# Reading side-chain swaps in a minibinder against a SET domain-containing protein

The target is a SET domain-containing protein: MLLTNTKIGPSKINGIGLFANQFIPKGTVIWKFHSGFDIKIDKNELAKLPETTKECFLKYAYLNPDTNKYILCLDDARFFNHSDDPNCIDETPEEENEGITFAARDIQQGEELTSDYRKYDADYDYKMSIP

The starting minibinder is: GFDFARELAILLAEWKQIMGQATDSESPEAFIERLEGFSRRTAVLAGKIMAPGLTDEELSAAFDDPERWPAIIAAYLERERQQ

Structure prediction before any mutation:
Amino acid sequence: MLLTNTKIGPSKINGIGLFANQFIPKGTVIWKFHSGFDIKIDKNELAKLPETTKECFLKYAYLNPDTNKYILCLDDARFFNHSDDPNCIDETPEEENEGITFAARDIQQGEELTSDYRKYDADYDYKMSIP
Amino acid sequence: GFDFARELAILLAEWKQIMGQATDSESPEAFIERLEGFSRRTAVLAGKIMAPGLTDEELSAAFDDPERWPAIIAAYLERERQQ
Repeated sequence: MLLTNTKIGPSKINGIGLFANQFIPKGTVIWKFHSGFDIKIDKNELAKLPETTKECFLKYAYLNPDTNKYILCLDDARFFNHSDDPNCIDETPEEENEGITFAARDIQQGEELTSDYRKYDADYDYKMSIP
Repeated sequence: GFDFARELAILLAEWKQIMGQATDSESPEAFIERLEGFSRRTAVLAGKIMAPGLTDEELSAAFDDPERWPAIIAAYLERERQQ
């Protein structure tokens, strides 16, 4: 669940991006998984979805490499783009927490929010291969 | 609760419908305008968790307010910290 004011817009990186809609000080929690809001399912639950729904889900979900569960951000956090030099840090949570994203530095209003998918998404190569 | 698989399928079907209407001739700005309604609905759902005393209409208006929306988030985080 997003915990800062954000806005979607055209991305210079890829397609739709997520942008800061406020000043975000370094260390601010930008996104945190919320069990009553965000979606976490295993491969068995994924397999029960209609094939076309499954494709849509996999395009925007990430696969936690430690739990082998798929996470779909229900809000605009699904539009975080990948960067090799991101302005956000993703924390690998304790087993009880799925994920936390926080500002690696001060982020100005209008900057695109980016993360390093390689640190939390076992499907990174698949996602980088789709438009 | 609700049937998680059913609710997820409904949400993703709506998302797929929005994405399936995109065309190569449509500008990114035009597509994002059509998508904004969906983004607002998910923000209102998040707002019902963060500020359960507010109506959908109040949350939707607050989402457009650069002072109110951060204030709702800050109040929620303060309550979570005290737990």

All structures and binding outcomes here are computed predictions, not measurements.

## Variant 1

The binder takes two swaps, Ala5 to Leu in helix 1 and Ala46 to Ile in helix 3. Ala5 only grazes target Leu49, while Ala46 rests against target Met1 and Phe37.

Here is the call for this pair: predicted binding is sharply down. No reliable bound arrangement emerges. One of the branched side chains may fit poorly where alanine sat, but neither can be singled out. The starting design remains the running best.

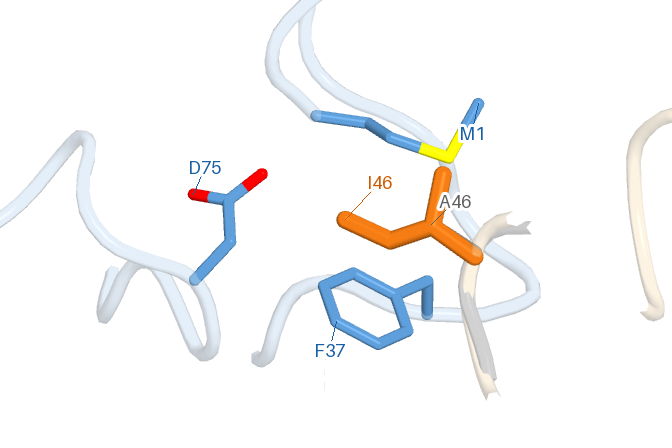
Binder Ala46 to Ile near target Met1, Phe37 and Asp75, with the old side chain gray, the new one orange and target residues blue. Here and below, any dashes link polar atoms that lie close in one sampled model; only those that persist from model to model count as bonds in the text.

## Variant 2

Binder helix 2 receives Glu29 to Trp and Phe31 to Val. The old residues touch target Pro10 and Ile16, respectively.

Judged against the running best, the pair confers greatly diminished predicted binding and is dropped. The binder cannot be placed with confidence. Valine may cover Ile16 poorly, or tryptophan may crowd the loop at Pro10.

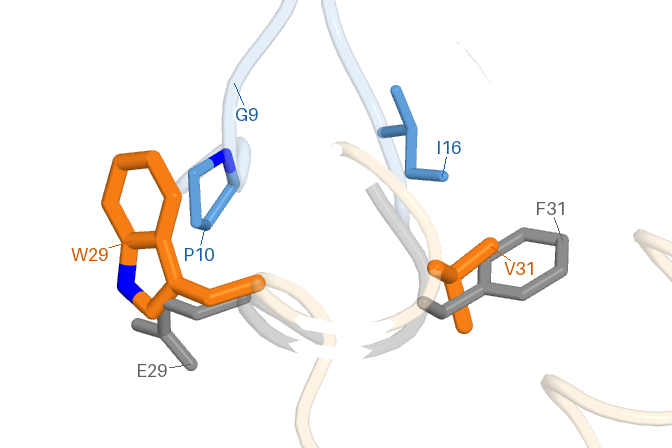
Binder Glu29 to Trp and Phe31 to Val beside target Gly9, Pro10 and Ile16.

## Variant 3

This binder combines Trp15 to Met, Trp69 to Gln and Leu77 to Ile. Trp15, in helix 1, lies against target Cys56, Tyr60 and Phe79. In helix 5, Trp69 meets target Asn5 and Leu77 meets target Leu3.

The trio is roughly binding-neutral in the prediction and is not kept. Met15 contacts target Arg78, while Gln69 and Ile77 only brush their old partners. Those two helix 5 contacts may contribute little, although opposing effects could cancel.

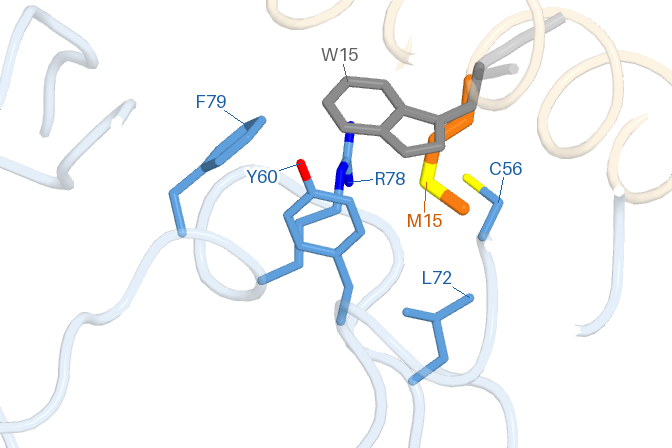
Binder Trp15 to Met among target Cys56, Tyr60, Arg78 and Phe79.

## Variant 4

The lone swap is Lys16 to Leu in binder helix 1, where lysine touches target Thr52 and Cys56.

The predicted outcome is essentially no change in affinity, so the running best stands. Leu16 settles against target Thr53 and Phe57, while binder Leu11 loses target Leu74. The new hydrophobic packing may only offset what is lost.

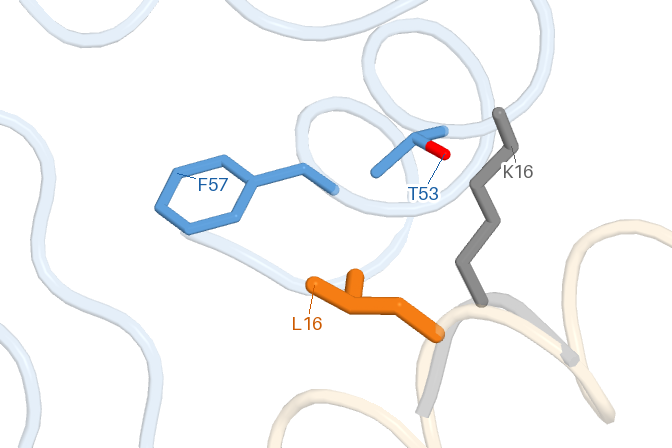
Binder Lys16 to Leu near target Thr53 and Phe57, with the old binder overlaid on the new pose.

## Variant 5

The binder swaps are Met19 to Glu in helix 1 and Met50 to Gly in helix 3. Met19 skims target Tyr60, and Met50 leans on target Met1.

With both swaps, modelled affinity will probably decrease steeply, and neither is kept. No dependable complex is predicted. Glycine removes a side chain and can loosen a helix, while glutamate puts charge beside an aromatic ring, so either could be responsible.

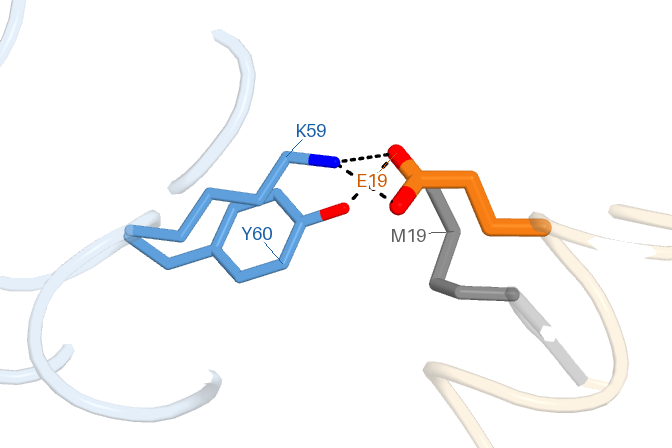
Binder Met19 to Glu beside target Lys59 and Tyr60.

## Variant 6

Phe4 to Trp enlarges a ring in binder helix 1 that contacts target Ile39 and Ile41.

Relative to the running best, the swap is predicted to be about neutral for binding and is set aside. Trp4 keeps Ile39 but not Ile41, suggesting that the larger ring adds no useful packing.

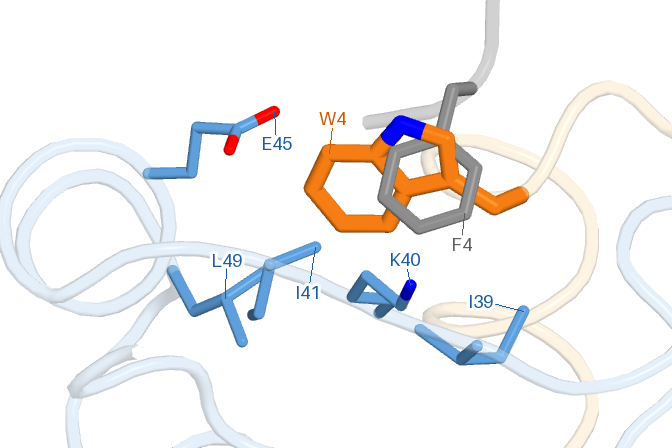
Binder Phe4 to Trp near target Ile39, Ile41 and Leu49.

## Variant 7

Binder helix 3 takes Phe38 to Tyr and Ile49 to His. Phe38 lies against target Arg78, and Ile49 nestles among target Met1, His34 and Phe37.

The call here is that predicted binding is far down, and the pair is discarded. There is no trustworthy bound structure to inspect. Both swaps add polar atoms to hydrophobic side chains, which may be costly if they are buried without hydrogen-bond partners.

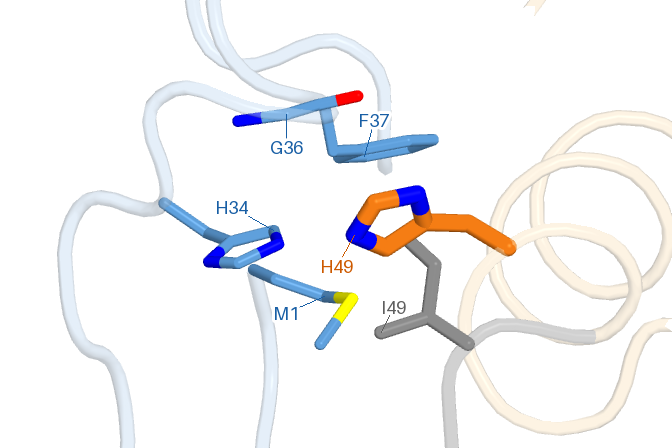
Binder Ile49 to His among target Met1, His34 and Phe37.

## Variant 8

Tyr76 to His changes a residue in binder helix 5 that covers target Met1 and Leu3.

Against the running best, this swap confers much weaker predicted binding and is dropped. His76 scarcely reaches Met1 and no longer meets Leu3. Because the swap comes alone, the loss belongs to this position. The smaller, more polar ring probably covers the target's hydrophobic N-terminal stretch too poorly.

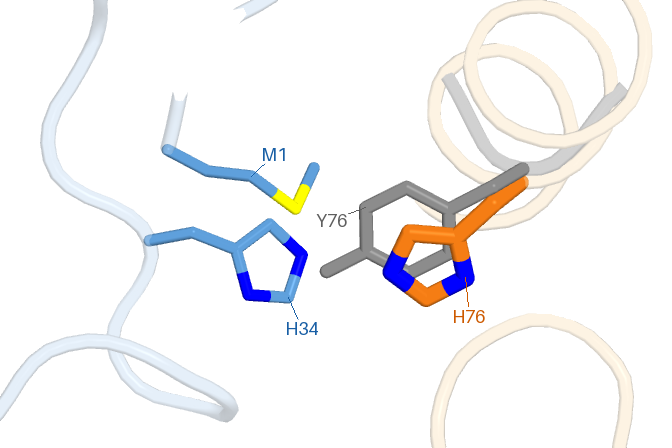
Binder Tyr76 to His near target Met1 and His34, with the old binder overlaid on the new pose.

## Variant 9

Leu8 to Arg puts a charge in binder helix 1, where leucine contacts target Ile39 and Leu49.

The swap is a predicted gain for binding, and this variant becomes the running best. Arg8 lies along target Phe37 and Leu74 and hydrogen-bonds to the backbone of target Asp38. Its long stem and polar tip probably suit a site offering both hydrophobic surface and exposed backbone.

Nearby, binder Leu45 gains target Phe37, binder Leu12 trades target Thr53 and Phe57 for Ile39, and binder Lys16 shifts from target Thr52 to Thr53.

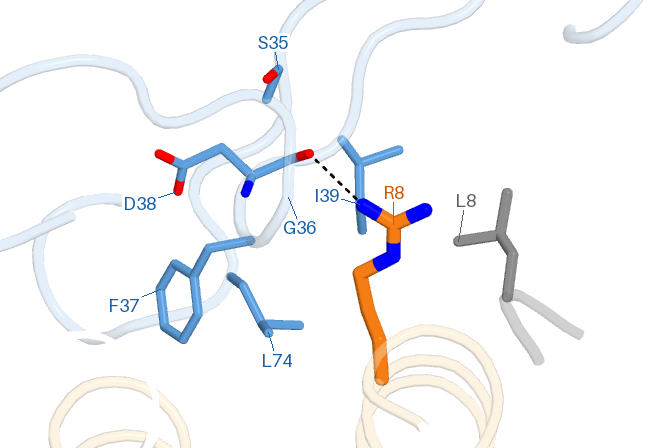
Binder Leu8 to Arg near target Phe37, Asp38 and Leu74, with the old binder overlaid on the new pose.

## Variant 10

The binder receives Thr42 to Met and Ala46 to Tyr in helix 3, plus Tyr76 to Val. On the target, Thr42 touches Asp75, Ala46 touches Met1 and Phe37, and Tyr76 touches Met1 and Leu3.

The predicted outcome is a large loss of affinity, and none is kept. No convincing bound position emerges. Losing Tyr76 is a plausible cause given variant 8, though added bulk on helix 3 may contribute.

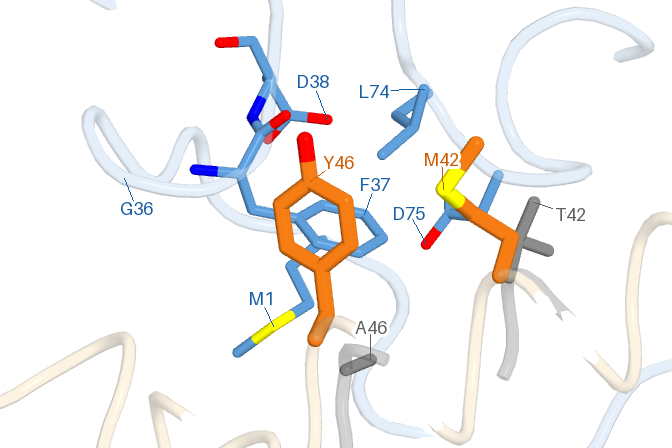
Binder Ala46 to Tyr and Thr42 to Met near target Met1, Phe37 and Asp75, with the variant overlaid on the earlier pose.

## Variant 11

Binder helix 1 takes Arg8 to Lys and Lys16 to Leu. Arg8 engages target Phe37, Leu74 and the Asp38 backbone, while Lys16 touches target Thr53.

With this pair, modelled affinity will probably increase, and both swaps enter the running best. Lys8 hydrogen-bonds to the Phe37 backbone and keeps Leu74, while Leu16 spans target Thr53, Cys56 and Phe57. Binder Leu11, Phe38 and Leu45 lose contacts.

Leucine plausibly suits this largely nonpolar patch of target helix. It is neutral in variant 4, however, so any benefit may depend on the residue at position 8.

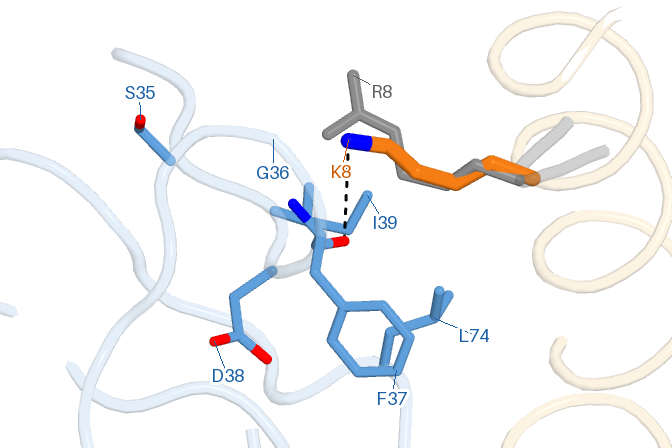
Binder Arg8 to Lys beside target Phe37, Asp38 and Leu74.

## Variant 12

The binder swaps are Ala46 to Lys and, in helix 5, Pro70 to Arg. Ala46 sits against target Met1 and Phe37, and Pro70 grazes target Asn5 and Gln22.

Relative to the running best, the pair is expected to be about neutral for binding and is not adopted. Lys46 keeps alanine's partners, hydrogen-bonds to the target Leu2 backbone and forms a salt bridge with target Asp75. Arg70 contacts Asn5 and Gln22.

Among other shifts, binder Lys8 loses its backbone hydrogen bond and binder Ile49 loses target Met1. These losses, and the cost of stripping water from charged groups, may cancel the additions.

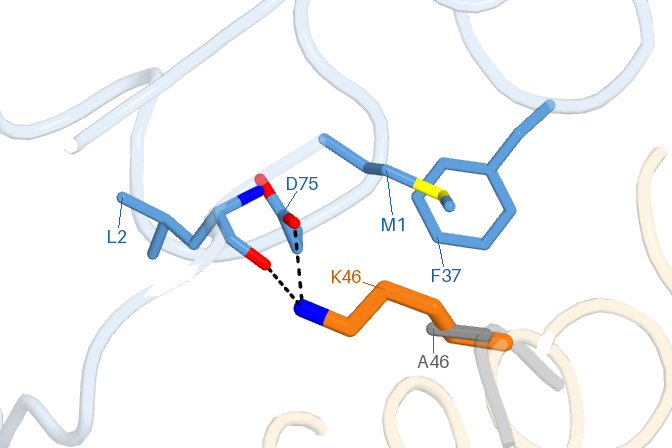
Binder Ala46 to Lys among target Met1, Leu2, Phe37 and Asp75.

## Variant 13

This binder combines Lys8 to Arg, Phe31 to Leu and Pro70 to Arg. On the target, Lys8 engages Leu74 and the Phe37 backbone, Phe31 touches Ile16, and Pro70 skims Asn5 and Gln22.

The call for the trio is that predicted binding is up, and all three join the running best. Arg8 hydrogen-bonds to the backbones of target Phe37 and Asp38 while resting on Phe37 and Leu74. Leu31 keeps Ile16, and Arg70 meets Gln22. Binder Leu45 regains Phe37, and binder Pro28 gains target Gly15. Fuller engagement of the Phe37 loop is a plausible reason, but no swap is isolated.

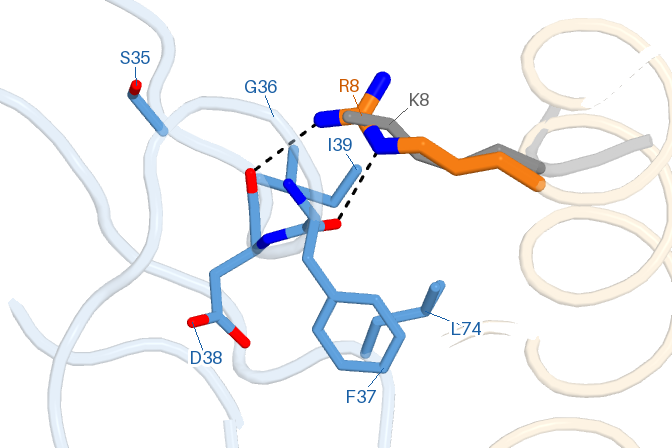
Binder Lys8 to Arg beside target Phe37, Asp38 and Leu74.

## Variant 14

The binder takes Trp15 to Tyr and, in helix 2, Pro28 to Val and Ile32 to Asn. Trp15 sits among target Tyr60, Leu72, Arg78 and Phe79. Pro28 touches target Pro10 and Gly15, and Ile32 covers target Ile8, Gly9, Pro10 and Ile16.

Judged against the running best, the set confers greatly diminished predicted binding and is dropped. Tyr15 keeps only Leu72 and Arg78, while Val28 adds Ile16. Asn32 keeps Ile8 and hydrogen-bonds to the Gly9 backbone but loses Pro10 and Ile16. Contacts with target Met1 and Leu3 also thin out. Since position 15 tolerates methionine in variant 3, the helix 2 swaps are reasonable suspects.

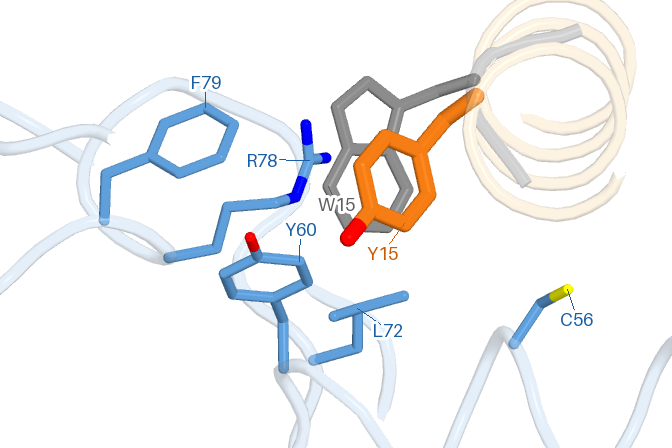
Binder Trp15 to Tyr among target Tyr60, Leu72, Arg78 and Phe79.

## Variant 15

Next come binder Arg8 to Ser and Ile32 to Tyr. Arg8 engages target Phe37, Asp38 and Leu74, and Ile32 spans target Ile8 through Pro10, plus Ile16.

The pair is a predicted loss for binding and is not kept. Ser8 retains Leu74 and the Phe37 backbone bond but loses the Asp38 bond and the packing against Phe37. Tyr32 touches only Ile8 and Gly9. Reduced coverage at either site could explain the decline.

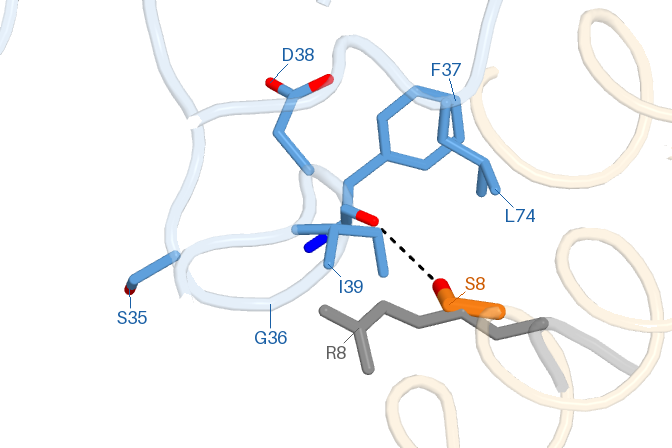
Binder Arg8 to Ser beside target Phe37, Asp38 and Leu74.

## Variant 16

The binder swaps are Leu16 to Ala, Ala46 to Met and Arg70 to Pro. On the target, Leu16 covers Thr53, Cys56 and Phe57, Ala46 meets Met1 and Phe37, and Arg70 touches Gln22.

The predicted outcome is a large loss of affinity, so the running best stands. Ala16 reaches only Thr53, and Pro70 makes no lasting contact. Met46 adds target Leu2 and Asp75, while binder Arg8 trades its backbone bond to target Phe37 for one to Ser35. Lost packing at positions 16 and 70 may outweigh the additions, or methionine may disturb the fit.

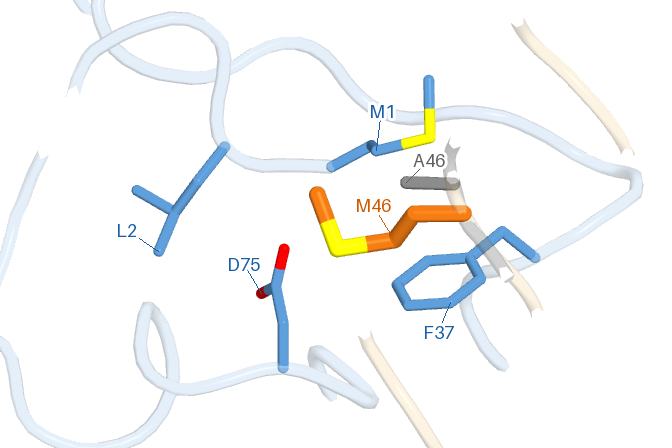
Binder Ala46 to Met among target Met1, Leu2, Phe37 and Asp75.

## Variant 17

Ile49 to Leu reshapes a binder side chain that contacts target Met1, His34 and Phe37.

With this swap, modelled affinity will probably stay put, and isoleucine is retained. Leu49 keeps His34 and Phe37 but loses Met1, suggesting that hydrophobic character matters more here than exact branching.

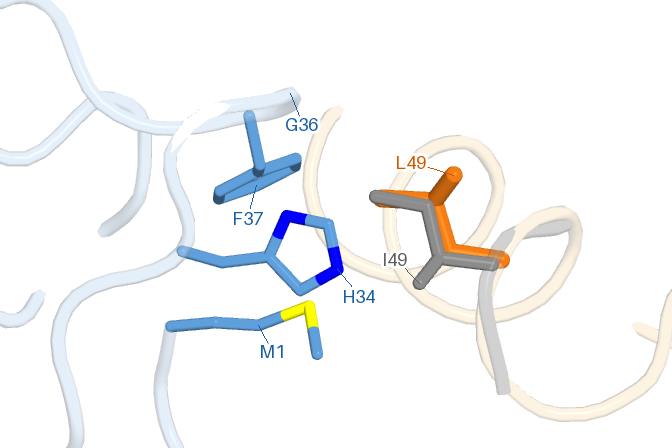
Binder Ile49 to Leu among target Met1, His34 and Phe37.

## The resulting design

Variant 13 is the overall best, with far better predicted binding than the start. It carries Leu8 to Arg, Lys16 to Leu, Phe31 to Leu and Pro70 to Arg.

Its sequence is: GFDFARERAILLAEWLQIMGQATDSESPEALIERLEGFSRRTAVLAGKIMAPGLTDEELSAAFDDPERWRAIIAAYLERERQQ

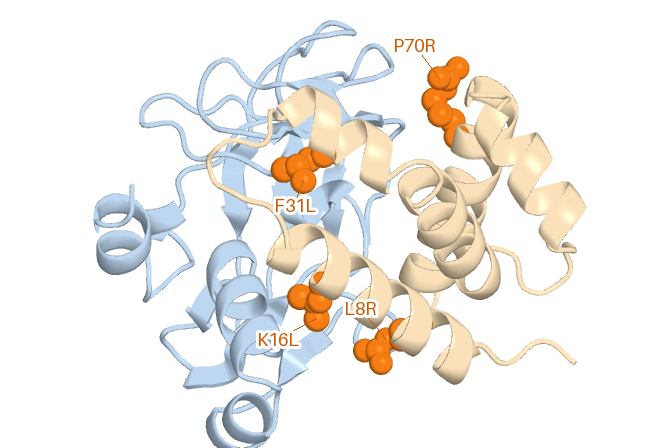
The whole final complex, with the target pale blue, the binder pale orange and side chains that differ from the start as orange spheres.

## What this target wants from a binder

The clearest predictions, from single swaps, favor arginine at binder position 8, reaching the target backbone around Phe37 and Asp38, and tyrosine at 76, covering target Met1 and Leu3.

Less directly, they favor hydrophobic side chains elsewhere on the binder: leucine at 16 against target Thr53, Cys56 and Phe57, leucine or phenylalanine at 31 and isoleucine at 32 around target Ile16, and isoleucine or leucine at 49 beside target Phe37. Binder Trp15 makes broad contact, though methionine appears tolerable. Alanine suffices at 46, and arginine fits at 70 without a demonstrated benefit of its own.

The predictions argue against histidine at 76. From combined swaps, they also caution against polar residues at 32 or 49, very small ones at 8, 16 or 50, and bulky hydrophobic ones at 46. They favor adding polar contacts where the hydrophobic coverage and existing backbone hydrogen bonds largely survive.